# Side-chain replacements in a minibinder against a TfoX N-terminal domain protein

The target is a TfoX N-terminal domain-containing protein from Actinomycetes, possibly represented here by just one domain. Its binding site is made of strands and loops, where aromatic side chains lie among arginines and a lysine.

Target sequence: MSGNRELAQHVLDQVEDAADGMTLRRFFGGWALCHRGRQVGMVMDTLFVKVADDERLSWEAAGRRPFAYQAAGRTVTVRAYYSVPDEVLDDREALADLIRHAISTSSQNART

Starting binder, a helical protein of 72 residues: QTEEEAKAEFIRAFQSGDERALRRLLGGDPPRRLAQEFREARSELSEREKRSYAEDALELFADPLAAYVRRQ

Predicted starting complex, target first:
Amino acid sequence: MSGNRELAQHVLDQVEDAADGMTLRRFFGGWALCHRGRQVGMVMDTLFVKVADDERLSWEAAGRRPFAYQAAGRTVTVRAYYSVPDEVLDDREALADLIRHAISTSSQNART
Amino acid sequence: QTEEEAKAEFIRAFQSGDERALRRLLGGDPPRRLAQEFREARSELSEREKRSYAEDALELFADPLAAYVRRQ
């Protein structure tokens, strides 16, 4: 719980070279990671990044979990966002690759 | 009511600050922290940004909104 702001700032610092226009904003008790105003990830207890519908099974096969929260006495699972493993959070290039991919995924979802 | 109509209702309720509608759509009283975060976000965002934020937030609430639609 504590340290999600520190993690959010760490992530932002690590990806500042990956794309122009990366920002943070508060979002649901944590931090949204945005590219030019469009959310590509969020930091809660760890970093979660946006995942395309057709990629969900491969992310789960790699041991990554969807974001989940409690509401009205039940678990709500959010399959738009999957966790980033700790070893990736410590690897600047791997993290940058994931964030660039999440930016691309977010742009595809923005079609009208 | 369809899921697309419920999503549109959510976006409109977020943009206008209609907390009663948001509570109804999300299936009860969200924590006061969430209501405050919505108010703060709305105060800092342009109208275009409010829509984008609401669309991003919809990804968190897909299951509650689907449940709302089933109850209708």

Initially, binder helix 3 rests against target Phe28. Helix 4 runs across target Phe27 and Phe28, places Leu60 among hydrophobic side chains, and forms salt bridges from Asp56 to target Arg25 and from Glu59 to target Lys50.

All structures here are computed, and so is every verdict on whether binding strengthens, weakens or holds; nothing is measured. Each design is made from and compared with the working design, initially the starting binder, and displaces it only by scoring higher. Replacements are always in the binder.

## Ala57Asp and Pro64Val

With Ala57Asp and Pro64Val, the design scores far below the starting binder. No reliable complex emerges. In helix 4, Ala57 lay against target Phe27 and Phe28, and Pro64 against target Val76. Burying a carboxylate beside aromatic rings is probably costly, though the valine may contribute.

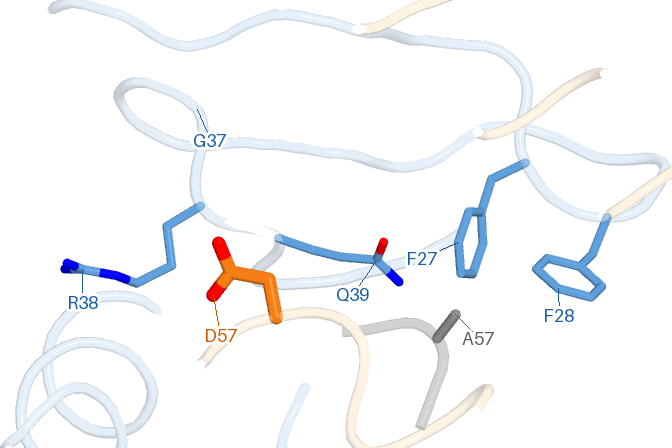
Ala57Asp laid onto the earlier pose near target Phe27 and Phe28, with the old side chain gray, the new one orange and target residues blue. The close-ups each come from a single predicted structure, whose polar contacts are dashed; the discussion ignores those that don't recur across predictions.

## Glu59Asp and Leu60Met

Glu59Asp with Leu60Met comes out ahead in the prediction and becomes the working design. Asp59 keeps the salt bridge to target Lys50, losing a hydrogen bond to Tyr81 but reaching Ala80. Met60 retains leucine's contacts with target Phe27, Phe28, Met42, Phe67 and Val78 and adds Tyr81, suggesting that its flexible chain fills this pocket better. Binder Glu55 and Asp56 also gain salt bridges to target Arg38.

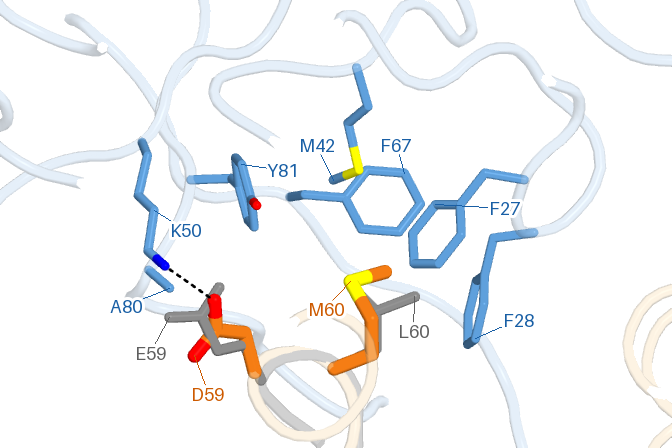
Leu60Met and Glu59Asp with target Phe27, Met42, Lys50 and Tyr81.

## Glu55His, Asp56Leu and Pro64Thr

Glu55His, Asp56Leu and Pro64Thr together are computed to be unfavorable. Removing the two helix 4 acids removes both salt bridges to target Arg38, a plausible cost. Leu56 still touches target Gln39 but cannot hydrogen-bond to its backbone as aspartate did, and Thr64 only grazes target Val76.

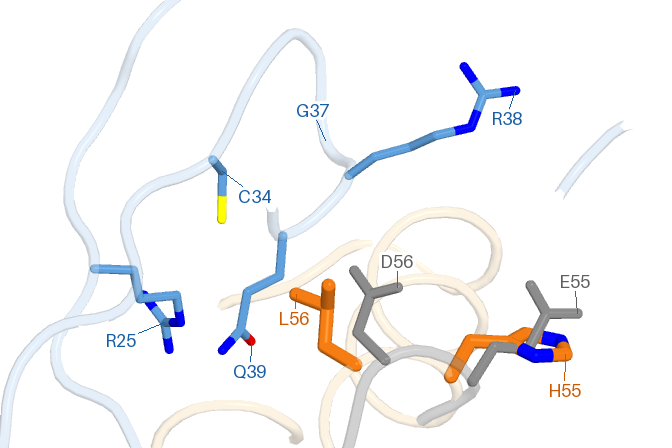
Asp56Leu and Glu55His near target Arg38 and Gln39.

## Leu34Ile and Asp63Phe

After Leu34Ile and Asp63Phe, predicted binding is weaker. Ile34 in helix 3 meets target Phe28 as leucine did, and Phe63 finds target Arg74. However, binder Pro64 leaves target Val76 and Asp56 loses its Arg38 bridge, which may outweigh the gains.

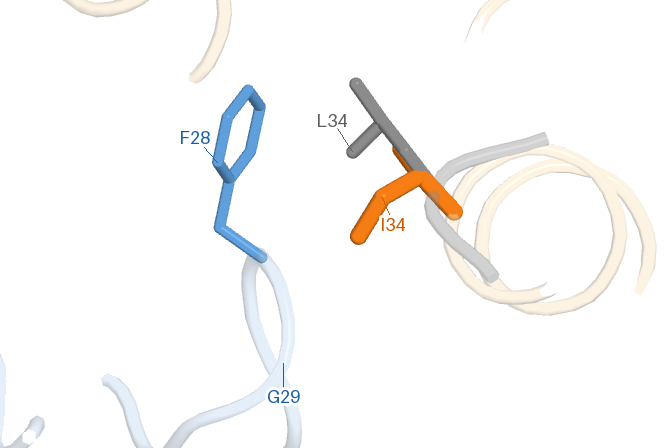
Leu34Ile beside target Phe28 and Gly29.

## Leu34Tyr, Ser52Lys and Met60Ser

Combining Leu34Tyr, Ser52Lys and Met60Ser gives a design far inferior by the score. Its placement on the target is uncertain. A small, polar serine would leave methionine's pocket largely empty, while Lys52 could bring positive charge near target Arg38.

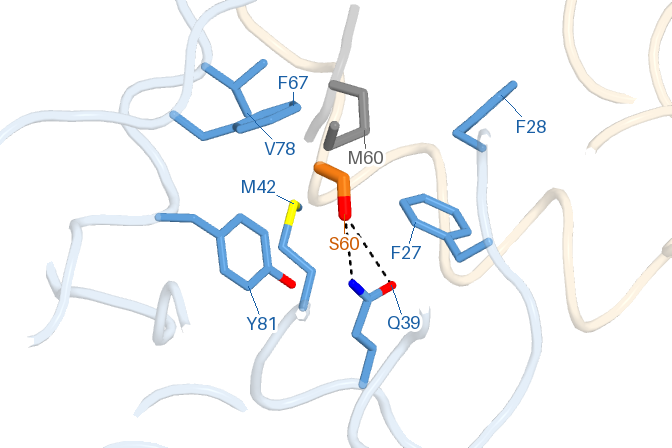
Met60Ser among target Phe27, Met42, Phe67 and Val78.

## Ser52Lys, Asp56Tyr and Met60Glu

The set Ser52Lys, Asp56Tyr and Met60Glu falls far behind in the prediction. Without a dependable complex, the causes can only be inferred: glutamate would put a charge in the hydrophobic pocket, and tyrosine cannot replace the salt bridge to target Arg38.

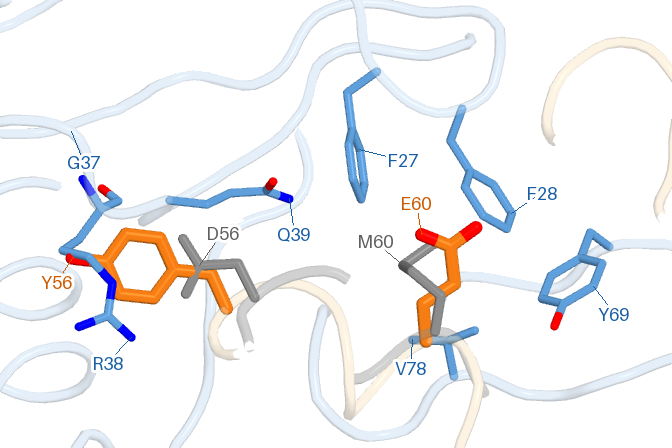
Met60Glu and Asp56Tyr laid onto the earlier pose near target Phe27, Arg38 and Val78.

## Ala57Val and Met60Ile

Ala57Val plus Met60Ile scores below the working design. Val57 touches target Phe27, as alanine did. Ile60 stays in the pocket but loses target Phe28, Phe67 and the backbone hydrogen bond to Tyr69. Shape therefore seems to matter here alongside hydrophobicity.

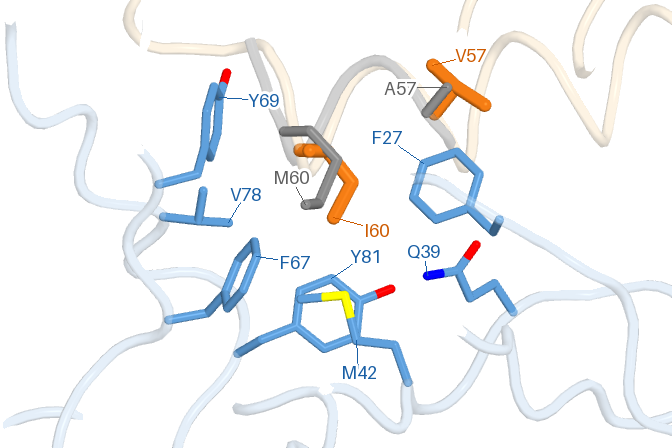
Met60Ile and Ala57Val with target Phe27, Phe67 and Tyr69.

## Glu37Pro and Glu55Asp

Predicted binding weakens with Glu37Pro and Glu55Asp. Pro37 rests on target Phe28 and Gly29 without glutamate's hydrogen bonds to their backbone, and may strain helix 3. The shorter Asp55 apparently cannot reach target Arg38, and binder Asp56 loses that partner too.

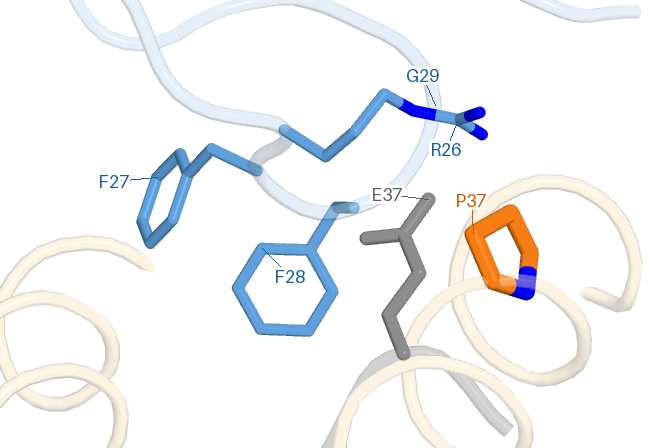
Glu37Pro beside target Phe27, Phe28 and Gly29.

## Tyr53Leu, Asp59Glu and Met60Asn

A design carrying Tyr53Leu, Asp59Glu and Met60Asn scores far lower. It has no trustworthy bound position. Tyr53 had covered target Arg25 and Phe27, and Glu59 merely restores the starting residue. Asn60 is a likely cause, since all three designs with a polar pocket residue fare similarly, although each carries other replacements.

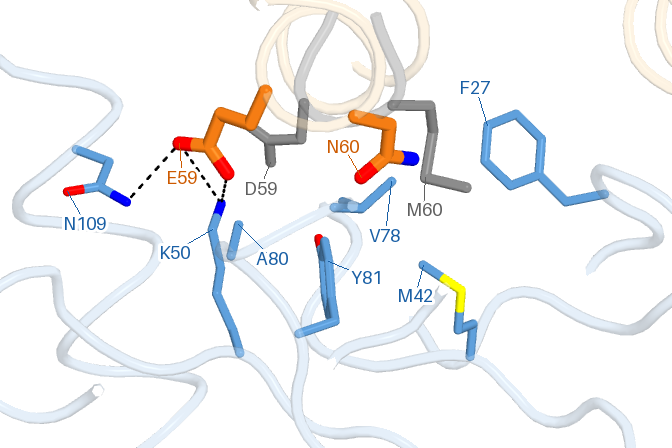
Met60Asn and Asp59Glu with target Met42, Lys50 and Tyr81.

## Leu34Asp, Glu55Asp and Ala57Trp

Leu34Asp, Glu55Asp and Ala57Trp yield a design inferior by the score. Trp57 reaches target Phe28 as well as Phe27, but Asp34 sets a charge against the Phe28 ring, probably a poor match. Both salt bridges to target Arg38 disappear again.

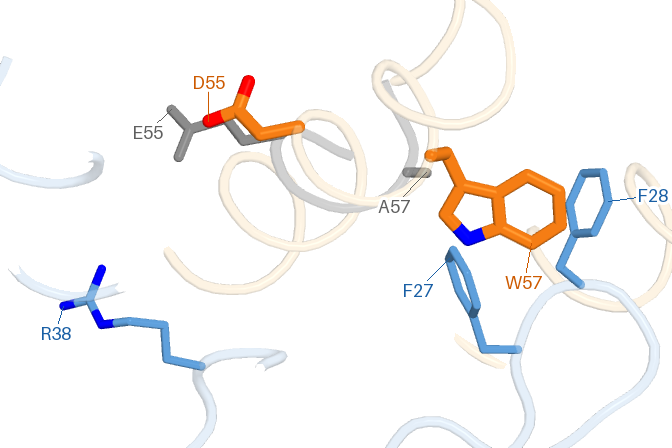
Ala57Trp and Glu55Asp near target Phe27, Phe28 and Arg38.

## Leu34Met and Asp63Pro

The pairing of Leu34Met and Asp63Pro is computed to be unfavorable. Met34 keeps target Phe28, and Pro63 settles against target Val76, which aspartate hardly touched. Yet binder Met60 loses target Val78 and Tyr81, perhaps because proline distorts helix 4.

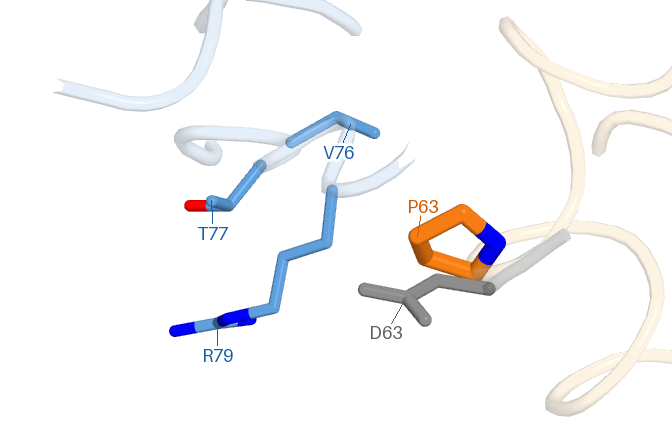
Asp63Pro near target Val76, Thr77 and Arg79.

## Arg33Lys, Asp59Glu and Met60Leu

With Arg33Lys, Asp59Glu and Met60Leu, the design comes out behind in the prediction. Lys33 no longer holds a like charge close to target Arg26, but the binder shifts. The two reversions restore their original contacts, Leu60 missing target Tyr81, and the Arg38 bridges vanish. This supports Asp59 and Met60 as a pair without separating their effects.

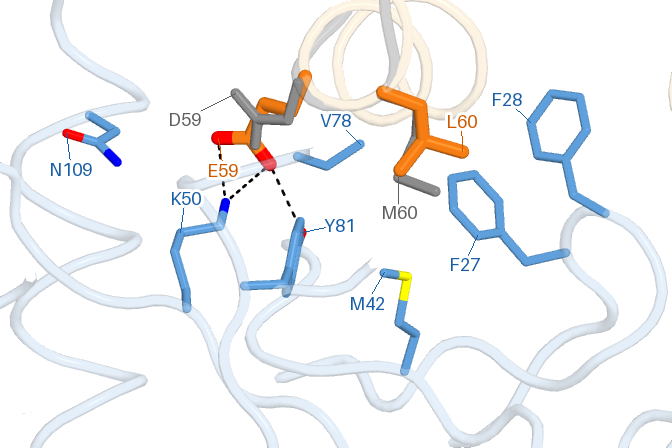
Met60Leu and Asp59Glu with target Phe27, Lys50 and Tyr81.

## Lys7Tyr, Glu37Ser and Asp59Tyr

Lys7Tyr, Glu37Ser and Asp59Tyr lower the score. Position 7, in helix 1, has little contact before or after. Ser37 hydrogen-bonds to the target backbone at Phe28 but not Gly29. Tyr59 keeps target Ala80 while giving up Tyr81 and the Lys50 salt bridge, a likely penalty.

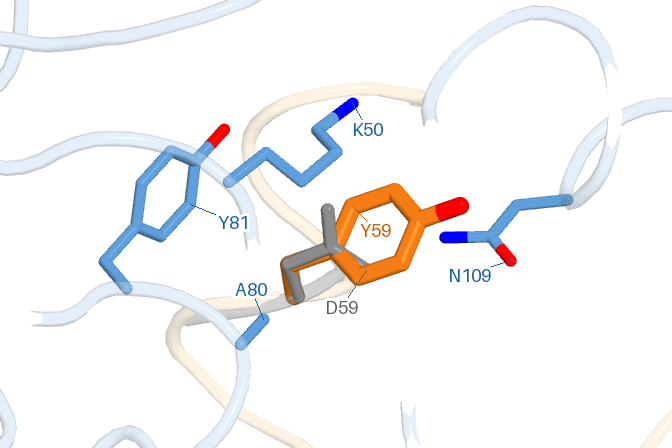
Asp59Tyr near target Lys50, Ala80 and Tyr81.

## Asp59Trp and Phe61Met

For Asp59Trp with Phe61Met, predicted binding is weaker. Met61 preserves contact with target Phe28, whereas Trp59 holds only target Ala80, and the Arg38 bridges are lost. As with tyrosine, a large ring seems a poor substitute for an acid facing target Lys50.

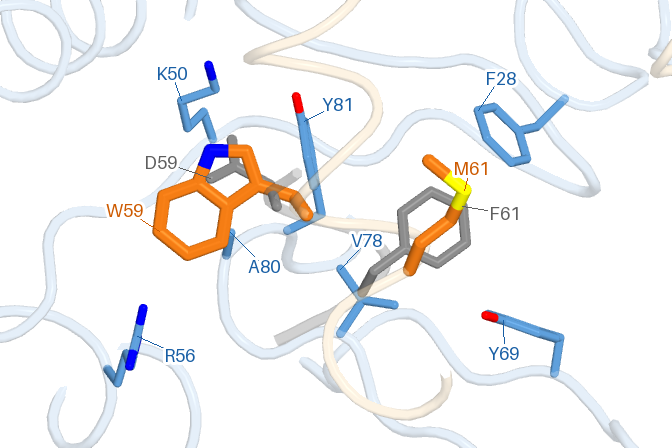
Asp59Trp and Phe61Met with target Phe28, Lys50 and Ala80.

## Glu37Leu and Ala57Val

Together, Glu37Leu and Ala57Val are inferior by the score. Leu37 lies against target Phe27 and Phe28 but cannot hydrogen-bond to the loop's backbone, and Val57 adds no new partner. Binder Asp56 also loses its polar links to target Arg38 and Gln39. The added hydrophobic contact apparently does not compensate.

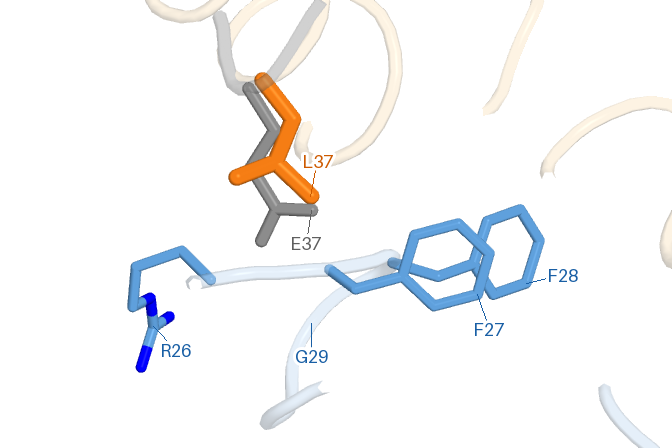
Glu37Leu beside target Phe27, Phe28 and Gly29.

## Ser52Asp and Phe61Val

Ser52Asp with Phe61Val scores above the working design and takes its place. The new side chains hardly explain this: Asp52 only brushes target Arg25, and Val61 touches target Phe28 more lightly than phenylalanine did. The benefit may be indirect, as binder Phe38 regains target Phe28 and Glu40 forms a salt bridge with target Arg26, although Glu37 loses its hydrogen bonds to the loop.

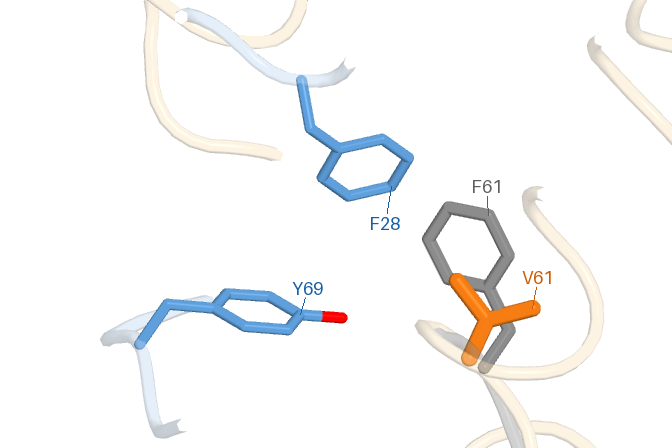
Phe61Val near target Phe28 and Tyr69.

## Leu26Val and Pro64Ala

Leu26Val and Pro64Ala are computed to be unfavorable in combination. Position 26, in helix 2, has no lasting target contact either way. Ala64 loses proline's contact with target Val76, plausibly because it is too small, and salt bridges to target Arg26 also go.

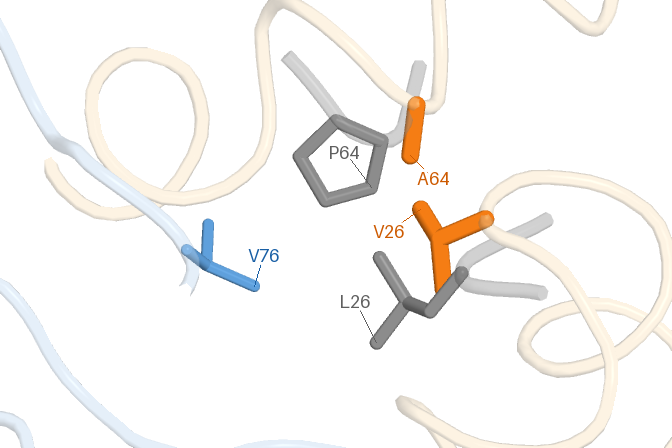
Pro64Ala and Leu26Val, with target Val76.

## Pro30Leu, Ala41Val and Pro64Leu

Pro30Leu, Ala41Val and Pro64Leu come out far ahead in the prediction, and all three enter the working design. Leu64 spans target Ala71 and Val76, a nonpolar patch that may reward its longer reach. Leu30, in a loop, makes no stable target contact, and Val41 in helix 3 just skims target Arg26, while binder Glu37 regains a hydrogen bond to the Phe28 backbone. Leu64 is the most visible gain, but its share is not isolated.

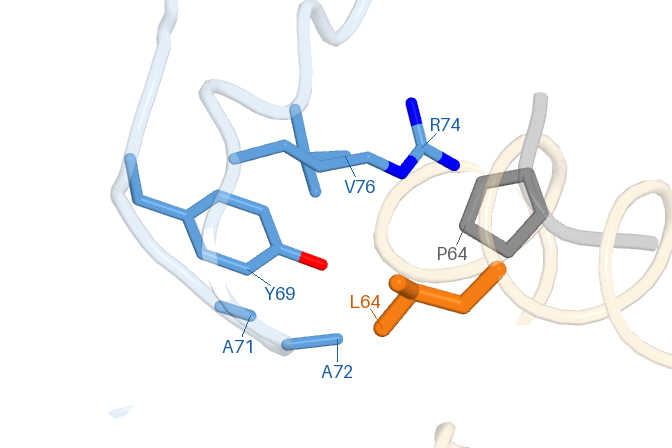
Pro64Leu among target Tyr69, Ala71 and Val76.

## Glu3Ile and Glu44Lys

With Glu3Ile and Glu44Lys, the score is essentially unchanged, and the working design stays. Neither position, in helices 1 and 3 respectively, contacts the target consistently before or after, which fits the lack of effect.

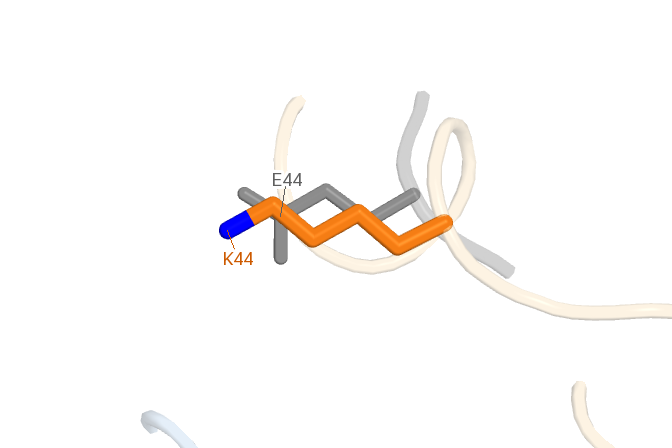
Glu44Lys, with no target residue close enough to be drawn.

## What the target asks of a binder

The best design carries Pro30Leu, Ala41Val, Ser52Asp, Glu59Asp, Leu60Met, Phe61Val and Pro64Leu. It scores far above the starting binder, with a confidently predicted interface.

Final sequence: QTEEEAKAEFIRAFQSGDERALRRLLGGDLPRRLAQEFREVRSELSEREKRDYAEDALDMVADLLAAYVRRQ

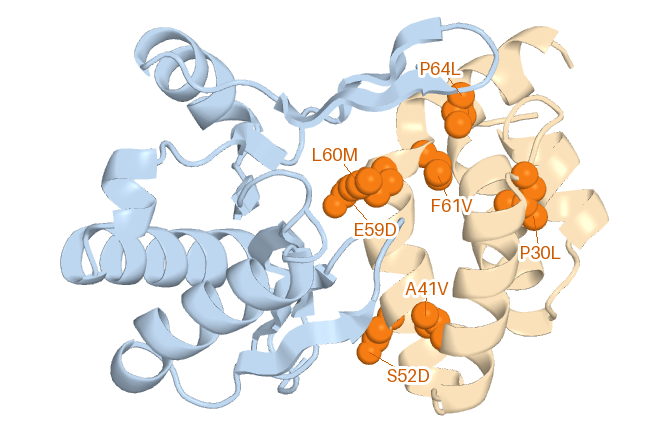
The final complex, with the target pale blue, the binder pale orange and side chains that differ from the start as orange spheres.

The predictions favor a hydrophobic center on helix 4. Methionine at binder position 60 fills the pocket of target Phe27, Phe28, Met42, Phe67 and Val78, and leucine at 64 extends the contact to target Ala71 and Val76. Binder Leu34, Phe38, Ala57 and Val61 surround target Phe28, while Tyr53 covers target Arg25 and Phe27.

Around this center, they favor acids: binder Asp59 facing target Lys50, and Glu37 and Asp56 hydrogen-bonding to the target backbone. Salt bridges to target Arg38 vanish in many lower-scoring designs, but the final interface lacks them too, so they appear dispensable.

The predictions argue against polar residues or isoleucine at 60, charges at 34 or 57, aromatic rings at 59, and new prolines at 37 or 63. Because every design combines replacements, these preferences for individual positions remain inferences.